# Substitutions in a minibinder against a bacterial ribosomal subunit interface protein

The binder covered the exposed face of a β-sheet in its target, a bacterial ribosomal subunit interface protein, along with parts of the adjoining loops. On this surface, arginines and glutamates lay beside a small nonpolar patch of valine, alanine and proline. All structures and binding outcomes here were computed, and none was measured experimentally.

Target sequence: MQVQINTDKNIKGGVPLSNHVQALLETRLHRYRDRLTRIEAHLSDENGHKSGSGGDDKRCVMEARPRGLHPLAVTHVAGNLDQALTGACEKLERLLESTLSQLDDPRGKPLENFD

Starting binder: DREEELEWLEDMLDVLKERAKDVPLDDKDELKELKEEMKNFKKQIKKFEKFLNSDDADDEEEFEKLYQKVNDAKLELTNFIYDKLEKEKKKKKQ

The predicted pose of the binder on its target:
């Protein structure tokens, strides 16, 4: 499982932030480590110049490729980086669980009733 | 390794094409901007592919430059699409 972390120039963190995000992904997604070929996390600051963003100004986009499938992507916007990361990771976990559970045993969860 | 990076970028282009279909088309200027960002990502992928197939493929400095450019284009397109999808979710809930 390849993990890559990207930040825009408005995000301060460098190597310590990248190490934190990598550790978070490896910990939270550990059970999928043999089912995923790649994960990318993209952190950005949506703040300041866009009135449509509301009060939350940090975005995390997570992209993951399950083995043999097209990539999945989730996004979460929050008031700080940690909340954006955690929210995106939770969405990704749910999406992976649903997607891979469907692949392993499709009889239990019809896709059309996906919540 | 390098072929896996190209495959990943092409897969992400396909994902973003599918997601772009869900972007609301209520503004022709925004639609034009989406098409330009999509075209730019495709262009940077082709430049990256051309480099990987060239005699200069061992140039690590040029690799890093082109890799950063294609990833920047991917991020710009990704952010554009998901920003619009998030804004439309808020607009429908008001």
């Amino acid at each position: 499982m390849q993990v890559q972390i990207n930040t825009d120039k408005n995000i301060k963190g460098g190597v310590p932030l990248s190490n934190h995000v990598q550790a978070l992904l490896e910990t939270r997604l550990h059970r999928y480590r043999d089912r995923l070929t790649r994960i990318e996390a993209h952190l950005s600051d949506e703040n300041g110049h866009k009135s449509g963003s509301g009060g939350d100004d940090k975005r995390c986009v997570m992209e993951a490729r399950p083995r043999g499938l097209h990539p999945l992507a989730v996004t979460h916007v929050a008031g700080n980086l940690d909340q954006a990361l955690t929210g995106a990771c939770e969405k990704l976990e749910r999406l992976l669980e649903s997607t891979l559970s469907q692949l392993d045993d499709p009889r239990g969860k019809p896709l059309e009733n996906f919540d | 390794d390098r072929e896996e990076e190209l495959e990943w970028l092409e897969d992400m282009l396909d994902v973003l094409k599918e997601r772009a279909k869900d972007v609301p088309l209520d503004d022709k200027d925004e639609l034009k901007e989406l098409k330009e960002e999509m075209k730019n990502f495709k262009k940077q992928i082709k430049k990256f592919e051309k480099f990987l197939n060239s005699d200069d493929a061992d140039d690590e400095e040029e690799f890093e430059k082109l890799y950063q450019k294609v990833n920047d284009a991917k991020l710009e397109l990704t952010n554009f699409i998901y920003d619009k999808l998030e804004k439309e979710k808020k607009k429908k809930k008001q």

Two binder helices met the sheet. Helix 1 lay over target R38, R65 and P71, while helix 3 ran past target E40, H42, V61 and R59. Each mutant was made from, and compared with, the best design at that point, called the parent sequence.

## Mutant 1: W8→H

For W8→H, the predicted result was a large loss of binding relative to the parent sequence. On binder helix 1, W8 had rested against target R38, E40, E63, R65 and P71 and donated a hydrogen bond to E40. The mutant could not be placed reliably, perhaps because the smaller imidazole could not span that site.

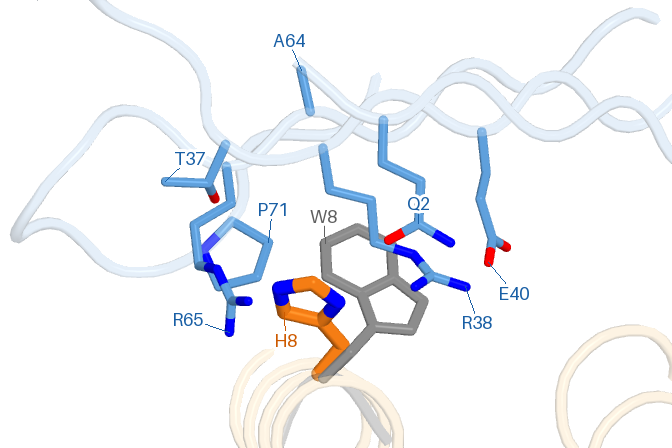
W8→H laid onto the parent's pose, with the old side chain gray, the new one orange and target residues, including R38, E40, R65 and P71, blue. Throughout, dashed lines are the polar contacts of just the one model drawn; the description keeps to bonds found in a majority of the models.

## Mutant 2: E7→W and W8→H

With E7→W and W8→H, affinity was estimated to be far lower than the parent's. Binder E7 had only grazed target R65, and again no dependable complex emerged. A tryptophan next door evidently did not make up for the one removed from position 8.

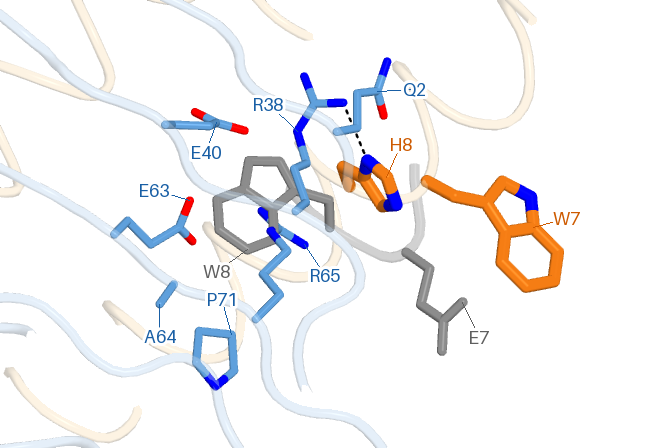
W8→H and E7→W near target R38, E40, E63, R65 and P71.

## Mutant 3: E7→Q and Y82→D

E7→Q with Y82→D likely made the binder neither tighter nor looser. Binder Q7 brushed target R65 as the glutamate had. On helix 3, D82 exchanged the tyrosine's packing against target A73 and T75 for a hydrogen bond to T75, possibly an even trade. Neither substitution was kept.

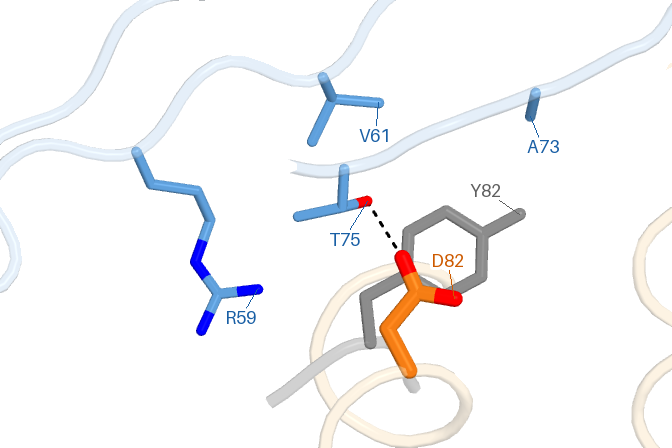
Y82→D with target R59, V61, A73 and T75.

## Mutant 4: M12→L

The M12→L mutant was predicted to bind less strongly than the parent sequence. In binder helix 1, M12 had lain against target E63 and P71, and with leucine the binding mode became uncertain. Both side chains are hydrophobic, so methionine's reach and flexibility may have mattered.

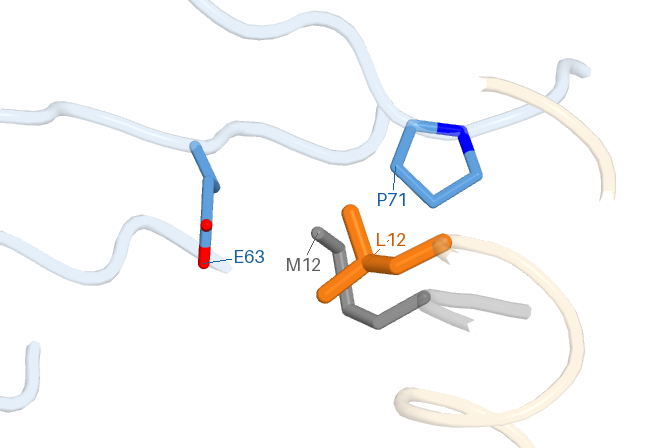
M12→L beside target E63 and P71.

## Mutant 5: D11→W and N79→D

Computed binding for D11→W with N79→D showed a large loss. Binder D11, on helix 1, had formed a salt bridge with target R65 and touched P71. On helix 3, N79 had merely skirted target S44, E46, R59 and V61. The lost salt bridge or a new carboxylate near target E46 could have been responsible, but the mutant gave no trustworthy structure to inspect.

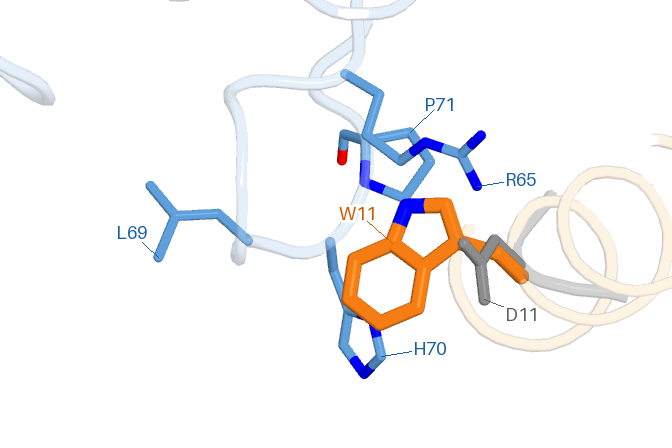
D11→W superimposed on the parent's pose, with target R65, H70 and P71.

## Mutant 6: W8→Y

The affinity of W8→Y was estimated to be higher than that of the parent sequence. Tyrosine preserved the packing against target R38, E40, R65 and P71, but hydrogen-bonded to target E63 instead of E40. Aromatic rings sit well against arginine and proline, and the hydroxyl may have found a better-placed acceptor. Y8 was carried forward.

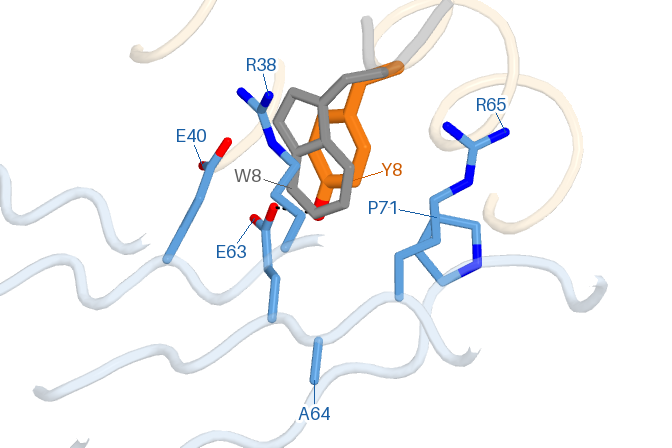
W8→Y among target R38, E40, E63, R65 and P71.

## Mutant 7: L75→D

L75→D likely made the binder much looser than its new parent. On binder helix 3, L75 had covered target H42 and V61, and the aspartate version found no convincing placement. Stripping water from a carboxylate to set it against valine was probably too costly.

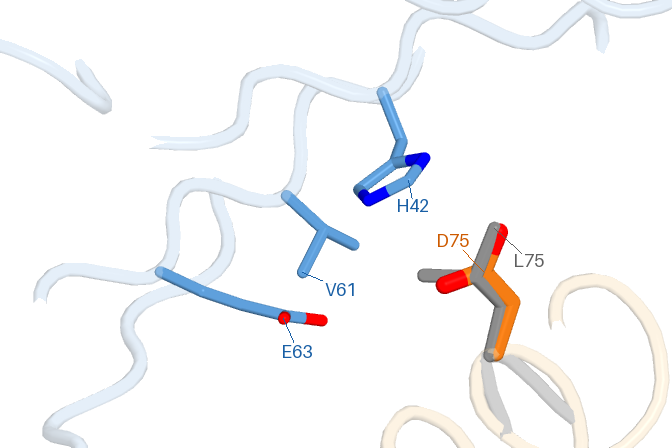
L75→D laid onto the parent's pose, near target H42, V61 and E63.

## Mutant 8: E7→M and D11→N

The mutant carrying E7→M and D11→N was predicted to bind far less strongly, and its orientation was unresolved. Binder E7 had been peripheral, whereas D11 had paired with target R65 and leaned on P71. Asparagine keeps aspartate's shape without its charge, so suspicion again fell on the salt bridge, although D11 was never changed alone.

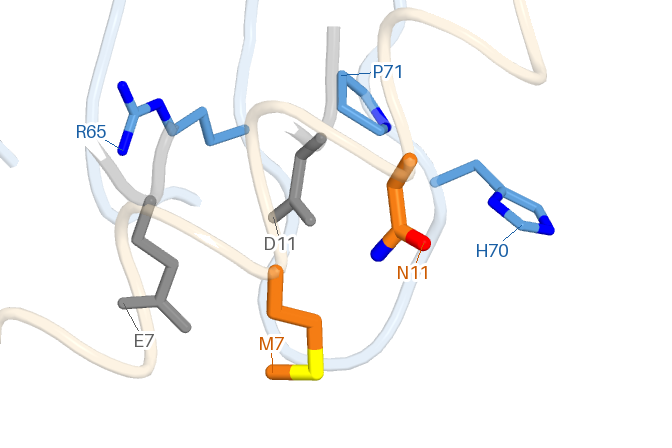
D11→N and E7→M with target R65, H70 and P71.

## Mutant 9: K74→L

For K74→L, the modelled result was a steep loss of binding. From binder helix 3, K74 had bridged the target carboxylates E40 and E63. No reliable complex was obtained with leucine, which presumably left those neighbouring acids short of a countercharge.

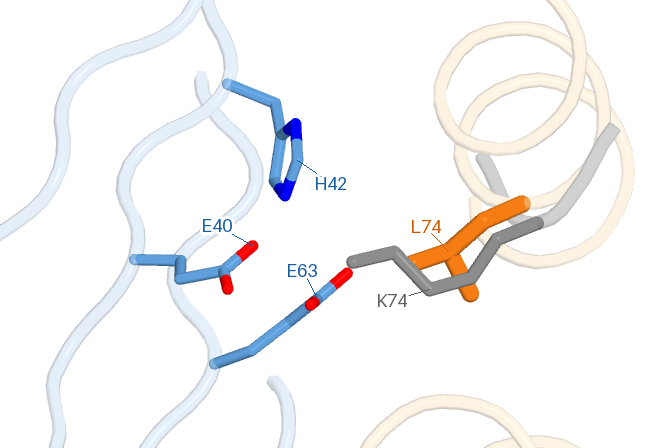
K74→L facing target E40, H42 and E63.

## Mutant 10: N71→T and N79→K

With N71→T and N79→K, both on helix 3, estimated affinity rose above the parent's. Binder position 71 stayed marginal, its glancing contact shifting from target E40 to H42. K79 retained the contact that N79 had made with target R59 in this parent, and added a salt bridge to target E46. That pairing plausibly outweighed repulsion from R59, though neither substitution was tested separately. Both were kept.

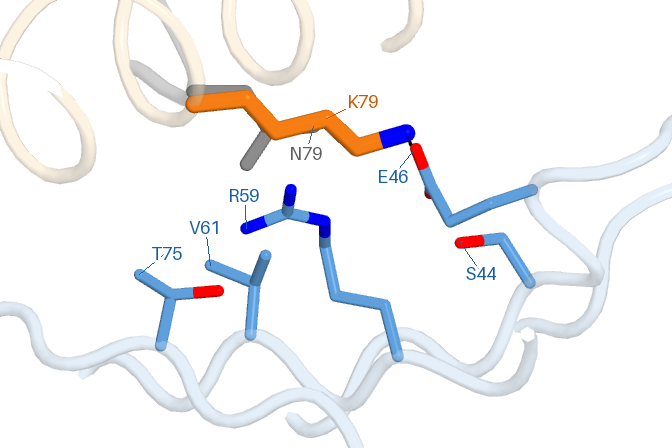
N79→K near target S44, E46, R59 and V61.

## Mutant 11: Y82→Q

Y82→Q likely loosened binding relative to the parent sequence. The binder's tyrosine had rested on target A73, whereas glutamine lay against target T75. Lost ring packing could not be the whole explanation, since aspartate had been tolerated here alongside E7→Q. Aspartate's hydrogen bond to T75, which glutamine lacked, may have made the difference.

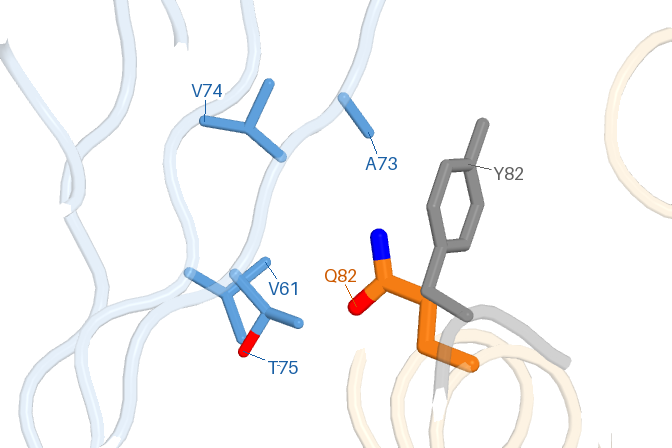
Y82→Q with target V61, A73 and T75.

## Mutant 12: Y8→L and E86→D

The Y8→L and E86→D mutant was computed to bind much less strongly, without a well-defined position on the target. Leucine offered neither the ring that had met target R38, R65 and P71 nor the hydroxyl for target E63. Binder E86, on helix 3, had scarcely reached target K91, making position 8 the likelier cause.

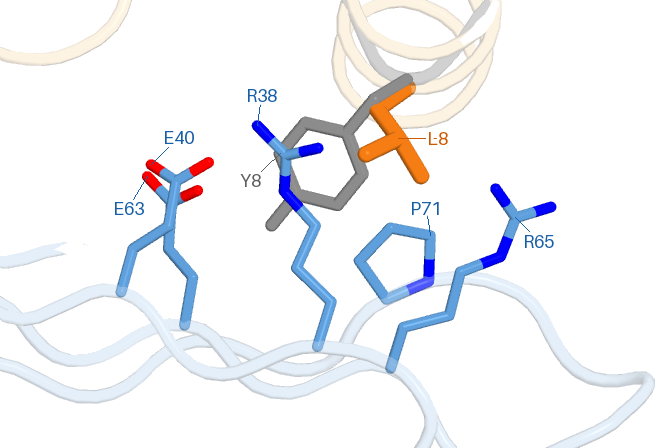
Y8→L overlaid on the parent's pose, among target R38, E63, R65 and P71.

## Mutant 13: K74→D and Y82→R

Predicted binding for K74→D with Y82→R fell far below the parent's, and the complex could not be modelled with confidence. Aspartate would have put negative charge beside target E40 and E63, where lysine had formed salt bridges. Repulsion would agree with the K74→L result, but replacing the ring over target A73 may also have contributed.

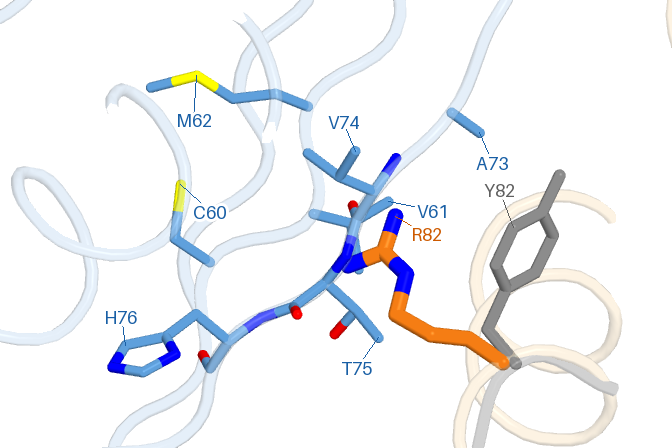
Y82→R laid onto the parent's pose, near target V61, A73 and T75.

## Mutant 14: L75→V and T78→I

Affinity with L75→V and T78→I was estimated to exceed that of the parent sequence. On binder helix 3, V75 kept target H42 but gave up V61. T78 had hardly reached target V61 and A73, whereas isoleucine packed against both, and against E63. Elsewhere, binder D11 gained packing with target R65, and binder Y8 lost its packing with target E40. Together the substitutions seemed to fit the nonpolar patch better, and both were carried forward.

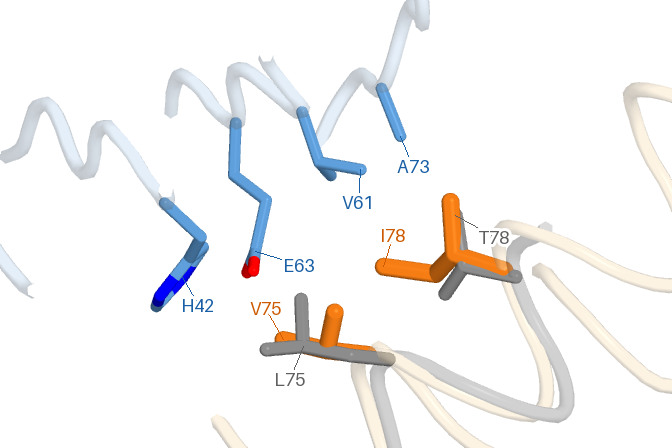
L75→V and T78→I over target H42, V61, E63 and A73.

## Mutant 15: E5→D and V75→A

E5→D with V75→A likely left binding about as tight as before. On helix 1, D5 held the salt bridge to target R38 but lost glutamate's hydrogen bond to target Q2. Binder A75 still touched target H42, and binder D11 gained a hydrogen bond to target H70. The shorter side chains appeared tolerable, but the parent sequence was retained.

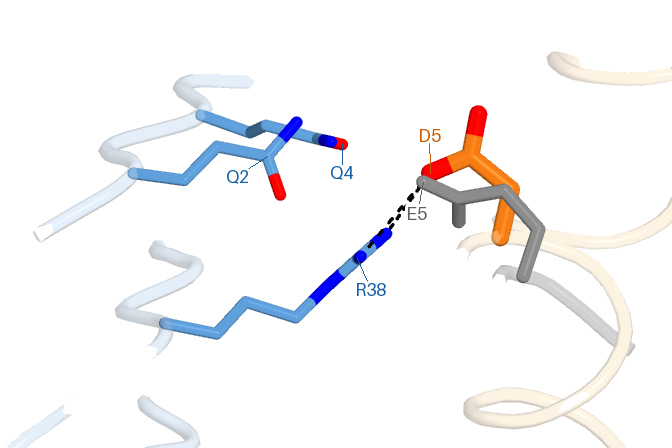
E5→D with target Q2, Q4 and R38.

## Mutant 16: Y8→F and D83→N

The mutant with Y8→F and D83→N was predicted to bind far less strongly than the parent sequence. F8 still lay against target R38 and R65 but lost P71 and the hydrogen bond to E63. On helix 3, N83 reduced a salt bridge with target R59 to a hydrogen bond. Binder E5 also came close to the like-charged target E40, while binder V15 gained contact with target P71. Either the missing hydroxyl or the missing charge, or both, could have accounted for the drop.

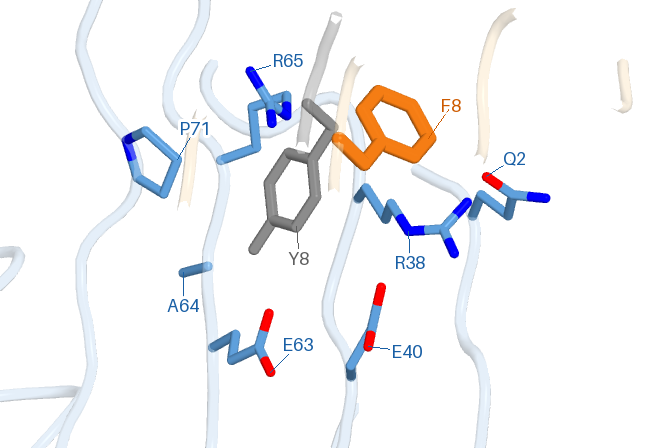
Y8→F among target R38, E40, E63, R65 and P71.

## The final design and what the target favored

The best design was mutant 14, which carried W8→Y, N71→T, L75→V, T78→I and N79→K. It was predicted to bind far better than the starting binder, with a confidently modelled interface.

Final binder: DREEELEYLEDMLDVLKERAKDVPLDDKDELKELKEEMKNFKKQIKKFEKFLNSDDADDEEEFEKLYQKVTDAKVELIKFIYDKLEKEKKKKKQ

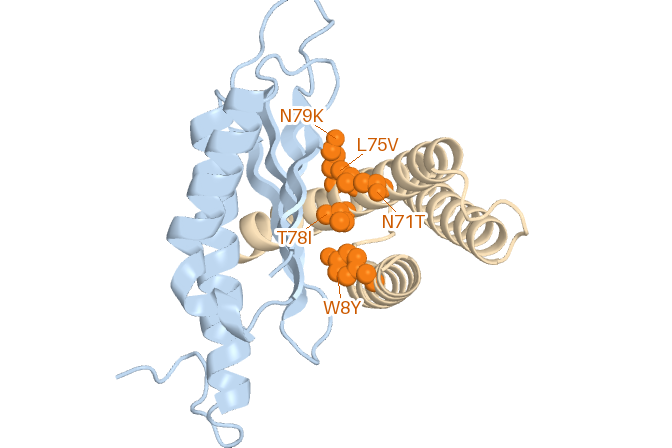
The whole final complex, with the target pale blue, the binder pale orange and side chains that differ from the start as orange spheres.

On binder helix 1, the predictions favored an aromatic residue at position 8 long enough to donate a hydrogen bond to a target glutamate, with tyrosine ahead of tryptophan. They preferred methionine to leucine at 12 and appeared to favor an acid at 11, facing target R65. Either acid at 5 could pair with target R38.

On binder helix 3, they favored lysine at 74 between target E40 and E63, and nonpolar side chains at 75 and 78 over target H42, V61 and A73. Binder K79, introduced with T71, and D83 complemented target E46 and R59, though their separate contributions remained unknown. Binder Y82 covered target A73, and Y67, never varied, hydrogen-bonded to target Q4 and R38.

The predictions argued against histidine at binder position 8, leucine at 74, aspartate at 75 and glutamine at 82. On the less direct evidence of double mutants, they also discouraged removing the ring or hydroxyl of Y8, reversing the charge at 74, or neutralizing D11 or D83.